Client: How can an antibody grip a surface that mixes oily and aromatic side chains with both acidic and basic ones? My target is a DUF2188 domain-containing protein from Oxalobacteraceae: MHAYIVKTGDGYLYPFADDVSLTDKEDQAGHFLSMDEAHRVAQGRGYREGSYEVLAVEVDERRLIRQ

My starting antibody Fv is: VH: QVQLVQSGAEVKKPGASVKVSCKAFGYTFTDYFMHWVRQAPGQGLEWVGWINADKGKTRYAQKFQGRVTMTRDTSISTAYMELSRLRSDDTAVYYCARIHSPSLWGFDSWGQGTMVTVSS VL: DIQMTQSPSSVSASVGDRVTIACQASQYIYGFLNWYQQRPGKAPQLLIFKASNLLVGVPSRFSGSGSGTDFTLTINSLQPEDFATYYCQQMLGSPATFGGGTKLEIK

Predicted starting complex, target first:
Amino acid sequence: MHAYIVKTGDGYLYPFADDVSLTDKEDQAGHFLSMDEAHRVAQGRGYREGSYEVLAVEVDERRLIRQ
Amino acid sequence: QVQLVQSGAEVKKPGASVKVSCKAFGYTFTDYFMHWVRQAPGQGLEWVGWINADKGKTRYAQKFQGRVTMTRDTSISTAYMELSRLRSDDTAVYYCARIHSPSLWGFDSWGQGTMVTVSS
Amino acid sequence: DIQMTQSPSSVSASVGDRVTIACQASQYIYGFLNWYQQRPGKAPQLLIFKASNLLVGVPSRFSGSGSGTDFTLTINSLQPEDFATYYCQQMLGSPATFGGGTKLEIK
């Protein structure tokens, strides 16, 4: 199963409500449920198309409970 | 197992300062941000700020800008929040909290809370 | 700031009842909405993240729904341990903000 993370020139988007919180640790980058969600949040924080990457990462499904 | 252990309750007079500590166990302290959230008696929750435990960078909610200082000591895996020029409406339980899982986007670990009482 | 409005502020219910708690954001937050449970004298605990996802170990009688601005926490067949205060929290816009809480009391 895949989630998506956002990589910018300044680091990865951290999973918090803050347009300046970035991490240099890929394994702590905030997970997005879809590429579209990742793009919407990145652009909402002021990153232009082409200034960031959306990358797929593996997620261990056994750590999540579904409704 | 992750555990966040906070310093004991404090009673302060208006105009004083308070420094609350939060010691982390069960994870690599420098890998995560530490957040502080407070709750006045009988009231809701209010985010105060974060510190990047690795780099020491901080971000404070605008309401606390200029009165709060967050620090950490990486050698003892401990974060601190200092609030100055205390007033009676700063009376609250102060929690440290952490976002562990990047999938959750939520505070999934909390300290036990530190009651700070400001009274004249 | 994005304001989070919870309703009702309190509710009285009996064991076995179904309870619904509402949370409304002042701005569009997509699905960046969490729910916390706080028992008296304890720190809050994360129940639901990203509007509808249960944390590991949270009973299936809890469910979350909504997107955009209007969100709901539902508790089916209340148990004695569910009597607590519930908070929603948005995680999209700075600063992260919480709803005012809903106190669930035993009838």

Consultant: It has to cover the oily groups without stranding charges away from water. All structures and binding changes here are computed predictions, not measurements. Antibody residues are marked heavy or light, the others are the target's, and numbering is sequential along each chain.

Client: Light Leu92, in CDR-L3, grazes Ala17, Val41 and Arg45. Light Leu92Asp: keep or toss?

Consultant: Keep; predicted binding improves. The aspartate only brushes Ala17, so its own contacts don't explain the gain. Elsewhere, light Val56 and light Val58 gain backbone hydrogen bonds to Leu64 and Arg66, respectively.

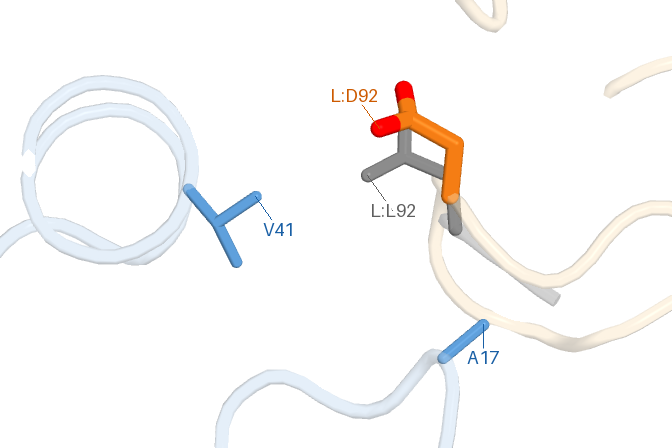
Light Leu92Asp, with the old side chain gray, the new one orange, and target Ala17 and Val41 blue. In every panel, a dashed line is a polar contact in that particular model; the text goes by what most predictions agree on, which may be fewer bonds.

Client: Heavy Tyr32 rests on Gln28, and heavy Ser101 in CDR-H3 skims Leu64. Does adding heavy Tyr32Ser and heavy Ser101Glu retain, exceed or fall short of that variant's predicted binding?

Consultant: It far exceeds it, so both carry forward. Heavy Glu101 forms a salt bridge with Arg63 and lies against Leu64, while heavy Ser32 hardly reaches Gln28. The charge pair plausibly helps, though the replacements come together.

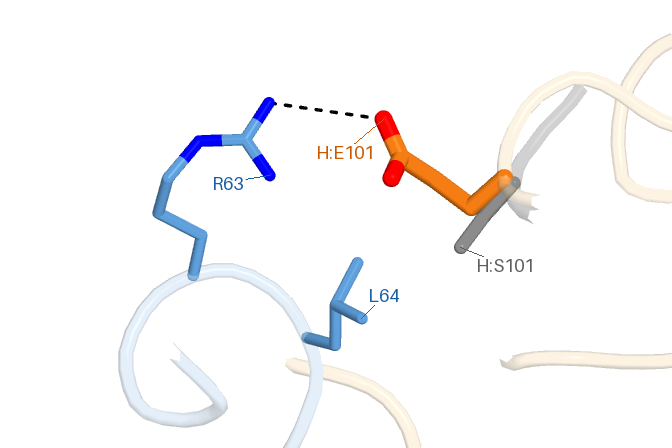
Heavy Ser101Glu with target Arg63 and Leu64.

Client: Heavy Phe107, in CDR-H3, sits against Phe16. Should heavy Phe107Tyr go into affinity maturation?

Consultant: No; it is predicted to undermine binding badly. The tyrosine keeps no steady target contact. Its hydroxyl probably fits poorly in the largely hydrophobic pocket around Phe16.

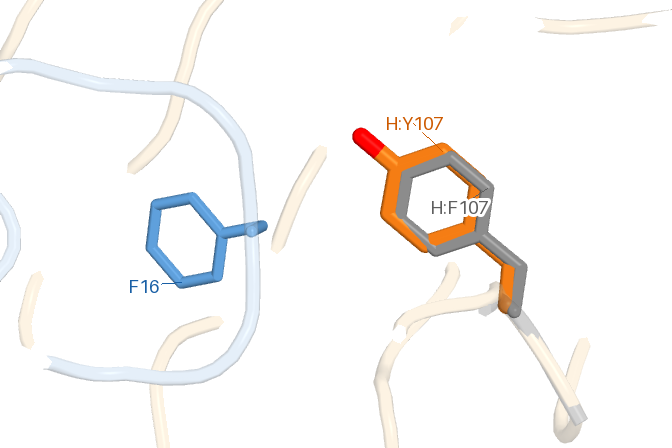
Heavy Phe107Tyr with target Phe16.

Client: In the best design so far, light Tyr30 leans on Arg40, and light Asp92 now forms a salt bridge with it. Is light Tyr30Arg with light Asp92Phe a stronger binder?

Consultant: No, it is predicted to be far weaker, with no reliable placement on the target. Removing an acid and adding a positive charge near Arg40 may turn attraction into repulsion.

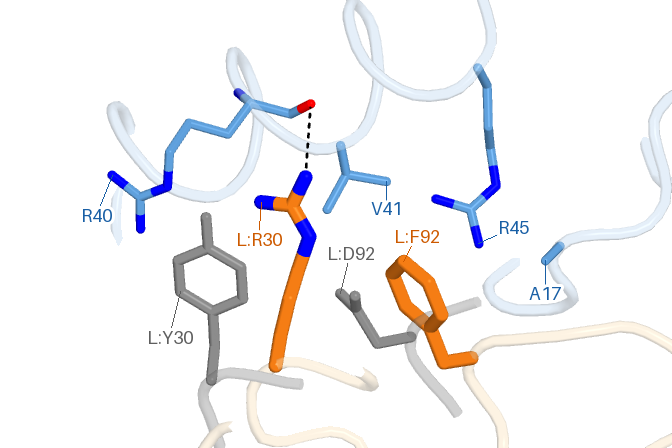
Light Tyr30Arg and light Asp92Phe with target Ala17, Arg40, Val41 and Arg45.

Client: Heavy Phe107 contacts Phe16, while light Leu54 lies against Arg66, their backbones hydrogen-bonded. Is it correct that heavy Phe107Val with light Leu54Tyr outperforms the best design so far?

Consultant: No; it underperforms severely in the prediction, and its binding geometry is uncertain. Valine may be too short to reach Phe16, but either replacement could be responsible.

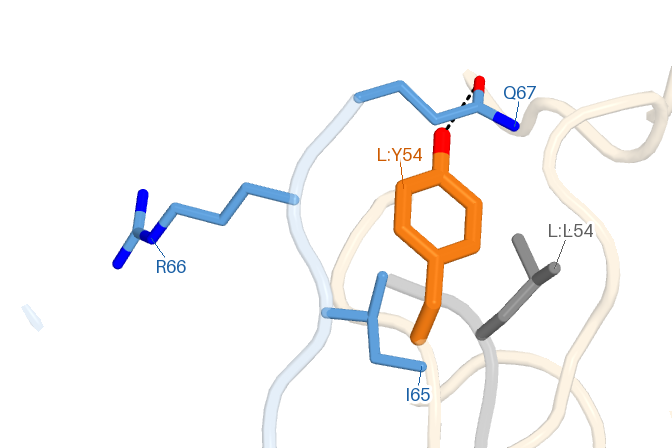
Light Leu54Tyr with target Ile65, Arg66 and Gln67.

Client: Suppose heavy Phe107Val comes with light Phe32Tyr instead, where the old CDR-L1 ring touches target Phe32 and Glu37. Keep or toss?

Consultant: Toss; modelled binding worsens sharply. Heavy Val107 loses Phe16, while light Tyr32 touches target Phe32 and Leu33 and hydrogen-bonds to Glu37. A gap beside Phe16 is a plausible cost, though the tyrosine may contribute too.

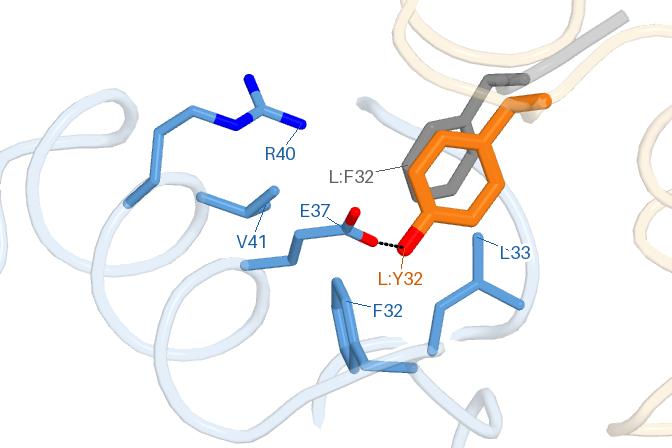
Light Phe32Tyr with target Phe32, Leu33 and Glu37.

Client: Heavy Lys55 pairs with Asp24. Heavy Pro102 fits against Gln28 and His31, with a backbone hydrogen bond to the latter. Does heavy Lys55Tyr with heavy Pro102His retain the binding of the best design so far?

Consultant: It is predicted to fall far short, and no dependable complex emerges. Losing the lysine's charge, the proline's restraint on CDR-H3, or both could explain that.

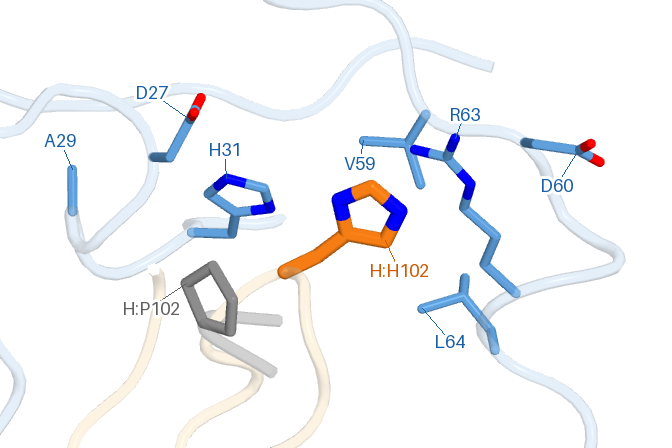
Heavy Pro102His with target Asp27, Ala29, His31 and Leu64.

Client: Heavy Trp105 covers Pro15, Phe16, Gly30 and target Phe32, and hydrogen-bonds to the His31 backbone. Should heavy Trp105Gln go into maturation?

Consultant: No; expected binding drops steeply, and the model cannot settle on an arrangement. Glutamine can donate a hydrogen bond, but presumably cannot replace the broad indole surface.

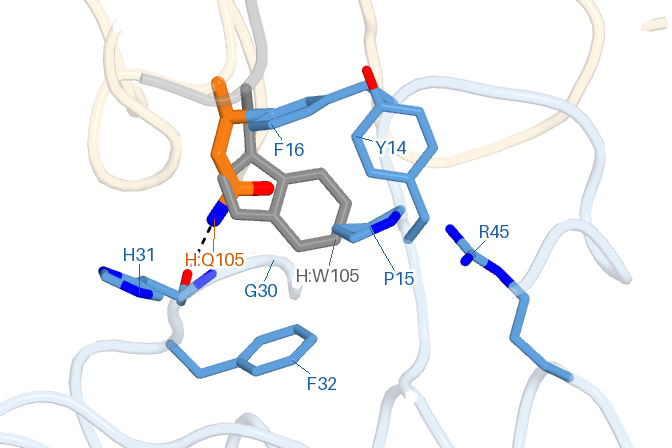
Heavy Trp105Gln with target Pro15, Phe16, His31 and Phe32.

Client: Heavy His35 hydrogen-bonds to Tyr14 and touches Phe16; light Leu55 just grazes Leu64 and Arg66. Does heavy His35Trp with light Leu55Ile bind more strongly?

Consultant: No, far more weakly by prediction, with no trustworthy structure to inspect. Tryptophan may crowd the Phe16 pocket, although its effect isn't isolated.

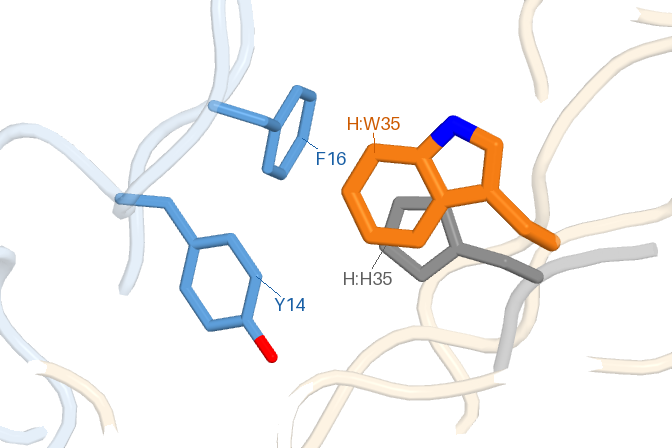
Heavy His35Trp with target Tyr14 and Phe16.

Client: Heavy Glu101 pairs with Arg63 and rests on Leu64. Is it fair to say heavy Glu101Gly outperforms the best design so far?

Consultant: No; its computed binding is much worse. Glycine loses both contacts, and light Leu54 lets go of Arg66. This single replacement shows the glutamate's value here, probably through charge and packing, though glycine may also loosen the loop.

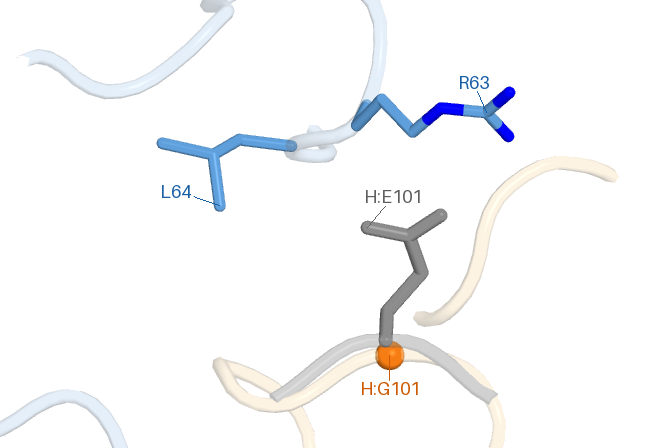
Heavy Glu101Gly with target Arg63 and Leu64.

Client: Light Tyr30 lies against Arg40, and light Phe49, in the framework, against Ile65. Light Tyr30Glu with light Phe49Tyr: keep or toss?

Consultant: Toss; predicted binding worsens greatly. Light Glu30 makes a salt bridge with Arg40 but sits near the negative Glu37. Light Tyr49 loses Ile65 and only skims Leu64. Repulsion, lost packing or both may outweigh the new bridge.

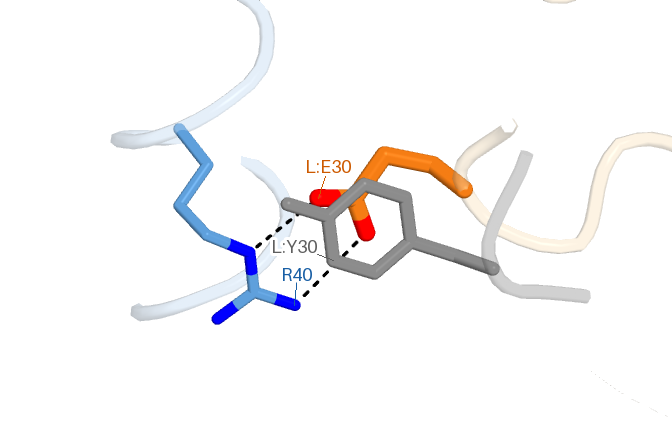
Light Tyr30Glu with target Arg40.

Client: Take light Phe32Tyr alone, changing the ring that meets target Phe32 and Glu37. Does it match, exceed or fall short of the best design so far?

Consultant: It falls far short in modelled binding. The tyrosine hydrogen-bonds to Glu37 and the Leu33 backbone, but loses target Phe32, and light Lys50 loses its salt bridge with Glu37. The new bonds seem to displace more useful interactions.

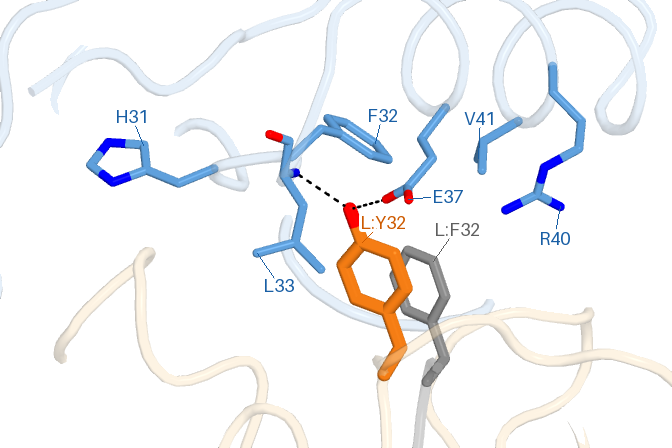
Light Phe32Tyr with target His31, Phe32, Leu33 and Glu37.

Client: Heavy Trp50 touches Phe16, Asp18 and Ser21, hydrogen-bonding to Asp18, and heavy Trp105 spans Phe16 and target Phe32. Should heavy Trp50Tyr with heavy Trp105Ile go into maturation?

Consultant: No; the pair is predicted to damage binding severely. The docking is too uncertain to give contacts, but shrinking two walls around Phe16 probably leaves it poorly enclosed.

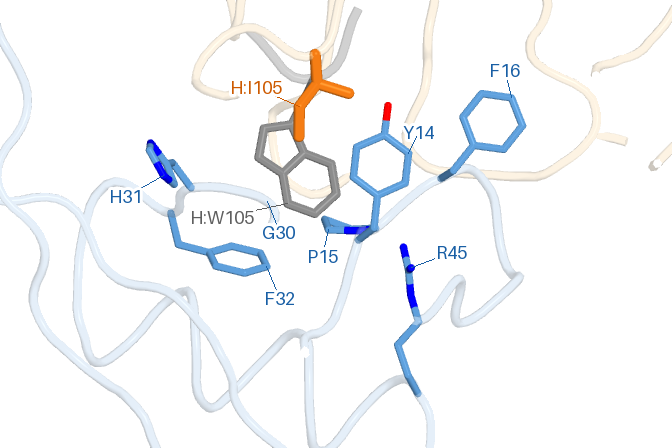
Heavy Trp105Ile with target Pro15, Phe16, His31 and Phe32.

Client: In CDR-H2, heavy Asp54 pairs with Lys25 but lies near Asp24, and heavy Lys57 brushes Val20. Is heavy Asp54Ser with heavy Lys57Asn a stronger binder?

Consultant: No, it is predicted to bind about as well, and neither replacement carries forward. Neither new residue holds a steady contact. Losing an attraction and a repulsion together may roughly cancel.

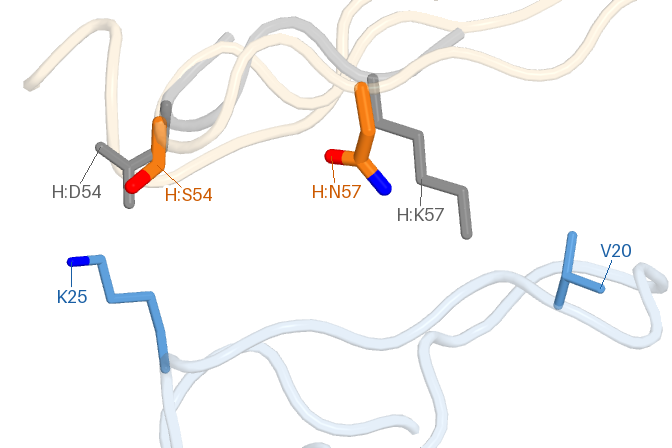
Heavy Asp54Ser and heavy Lys57Asn with target Val20 and Lys25.

Client: Light Asn53 rests on Ile65, and light Asp92 pairs with Arg40. Is it correct that light Asn53Glu with light Asp92Gly outperforms the best design so far?

Consultant: No; it is predicted to underperform by a wide margin. Light Glu53 scarcely reaches Ile65, the Arg40 bridge disappears, and light Lys50 loses its bridge to Glu37. Those lost charge pairs are a likely cost.

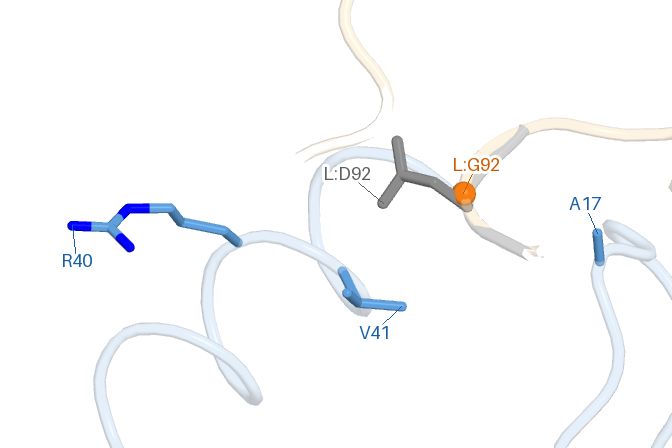
Light Asp92Gly with target Ala17, Arg40 and Val41.

Client: Heavy Ser32 grazes Gln28, while heavy Ser103 touches and hydrogen-bonds to His31. Heavy Ser32Asn with heavy Ser103Thr: keep or toss?

Consultant: Keep both; predicted binding improves. Heavy Asn32 hydrogen-bonds to Gln28, and heavy Thr103 retains His31 while adding contact with Leu64. The longer amide and the extra methyl may each help without sacrificing an existing bond.

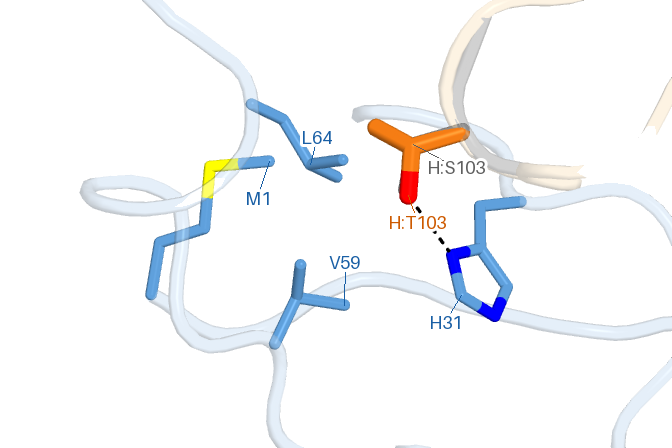
Heavy Ser103Thr with target Met1, His31, Val59 and Leu64.

Client: In that variant, heavy Trp105 still covers Pro15, Phe16, Gly30 and target Phe32, and bonds to His31. Does heavy Trp105Pro retain its binding?

Consultant: It falls far short in the prediction, with no credible bound arrangement. Proline lacks both the aromatic face and the hydrogen-bond donor, and may also distort the loop.

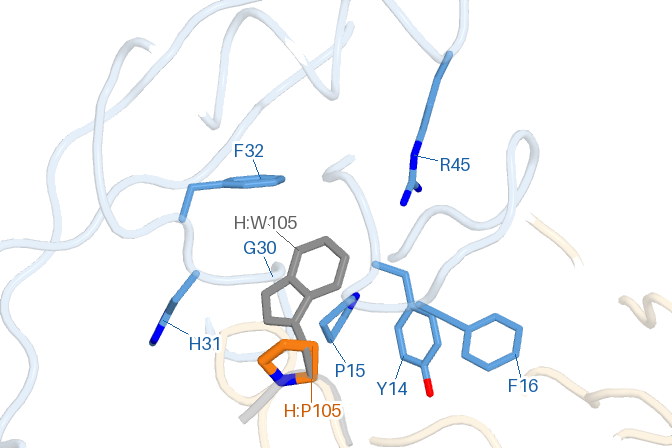
Heavy Trp105Pro, laid onto the earlier design's pose, with target Pro15, Phe16, His31 and Phe32.

Client: Light Asp92 bridges to Arg40, and light Pro95 skims Ala17. Should light Asp92Ser with light Pro95Thr go into maturation?

Consultant: No; expected binding is much poorer, and the interface is unresolved. Serine cannot supply the charge, and losing proline may reshape CDR-L3; the two effects cannot be separated.

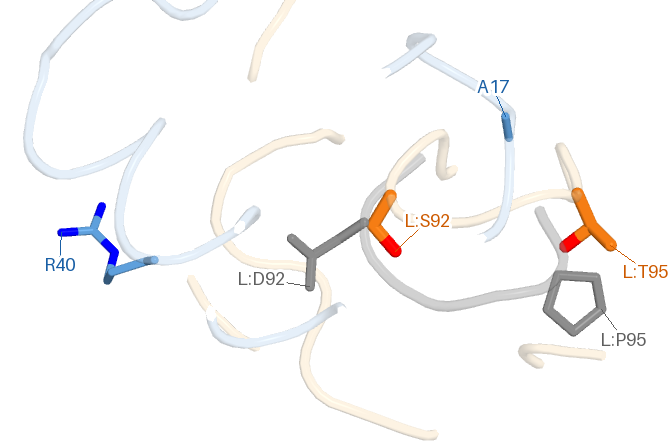
Light Asp92Ser and light Pro95Thr with target Ala17 and Arg40.

Client: Which design comes out best overall?

Consultant: The one carrying heavy Tyr32Asn, heavy Ser101Glu, heavy Ser103Thr and light Leu92Asp, which is predicted to bind far better than the start: VH: QVQLVQSGAEVKKPGASVKVSCKAFGYTFTDNFMHWVRQAPGQGLEWVGWINADKGKTRYAQKFQGRVTMTRDTSISTAYMELSRLRSDDTAVYYCARIHEPTLWGFDSWGQGTMVTVSS VL: DIQMTQSPSSVSASVGDRVTIACQASQYIYGFLNWYQQRPGKAPQLLIFKASNLLVGVPSRFSGSGSGTDFTLTINSLQPEDFATYYCQQMDGSPATFGGGTKLEIK

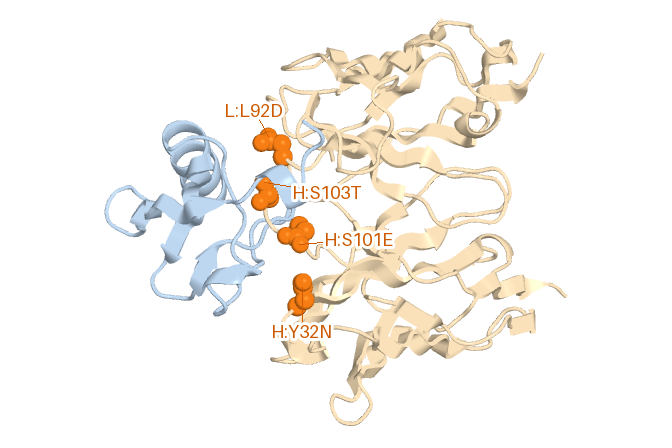
The whole final complex, target pale blue and antibody pale orange, with side chains that differ from the start as orange spheres.

Client: So what does this target want from a binder?

Consultant: The predictions favor a snug, largely aromatic pocket for Phe16, built from heavy His35, Trp47, Trp50, Ile99, Trp105 and Phe107, with light Met91 and Ala96. Single replacements argue most clearly for tryptophan at heavy 105 and phenylalanine at heavy 107, and likewise for phenylalanine at light 32, against target Phe32.

Around that core, they favor complementary charges: light Asp92 for Arg40, light Lys50 for Glu37, heavy Lys55 for Asp24, and heavy Arg59 for Asp18 and Asp19. Glutamate suits heavy 101, although the final model shows only its Leu64 contact, without the Arg63 bridge. Asparagine at heavy 32 and threonine at heavy 103 are favored as a pair, while heavy 54 and 57 appear more tolerant.

The predictions argue against shrinking or crowding the pocket, adding hydroxyls to those two phenylalanines, and buying a new polar contact at the price of existing packing or salt bridges.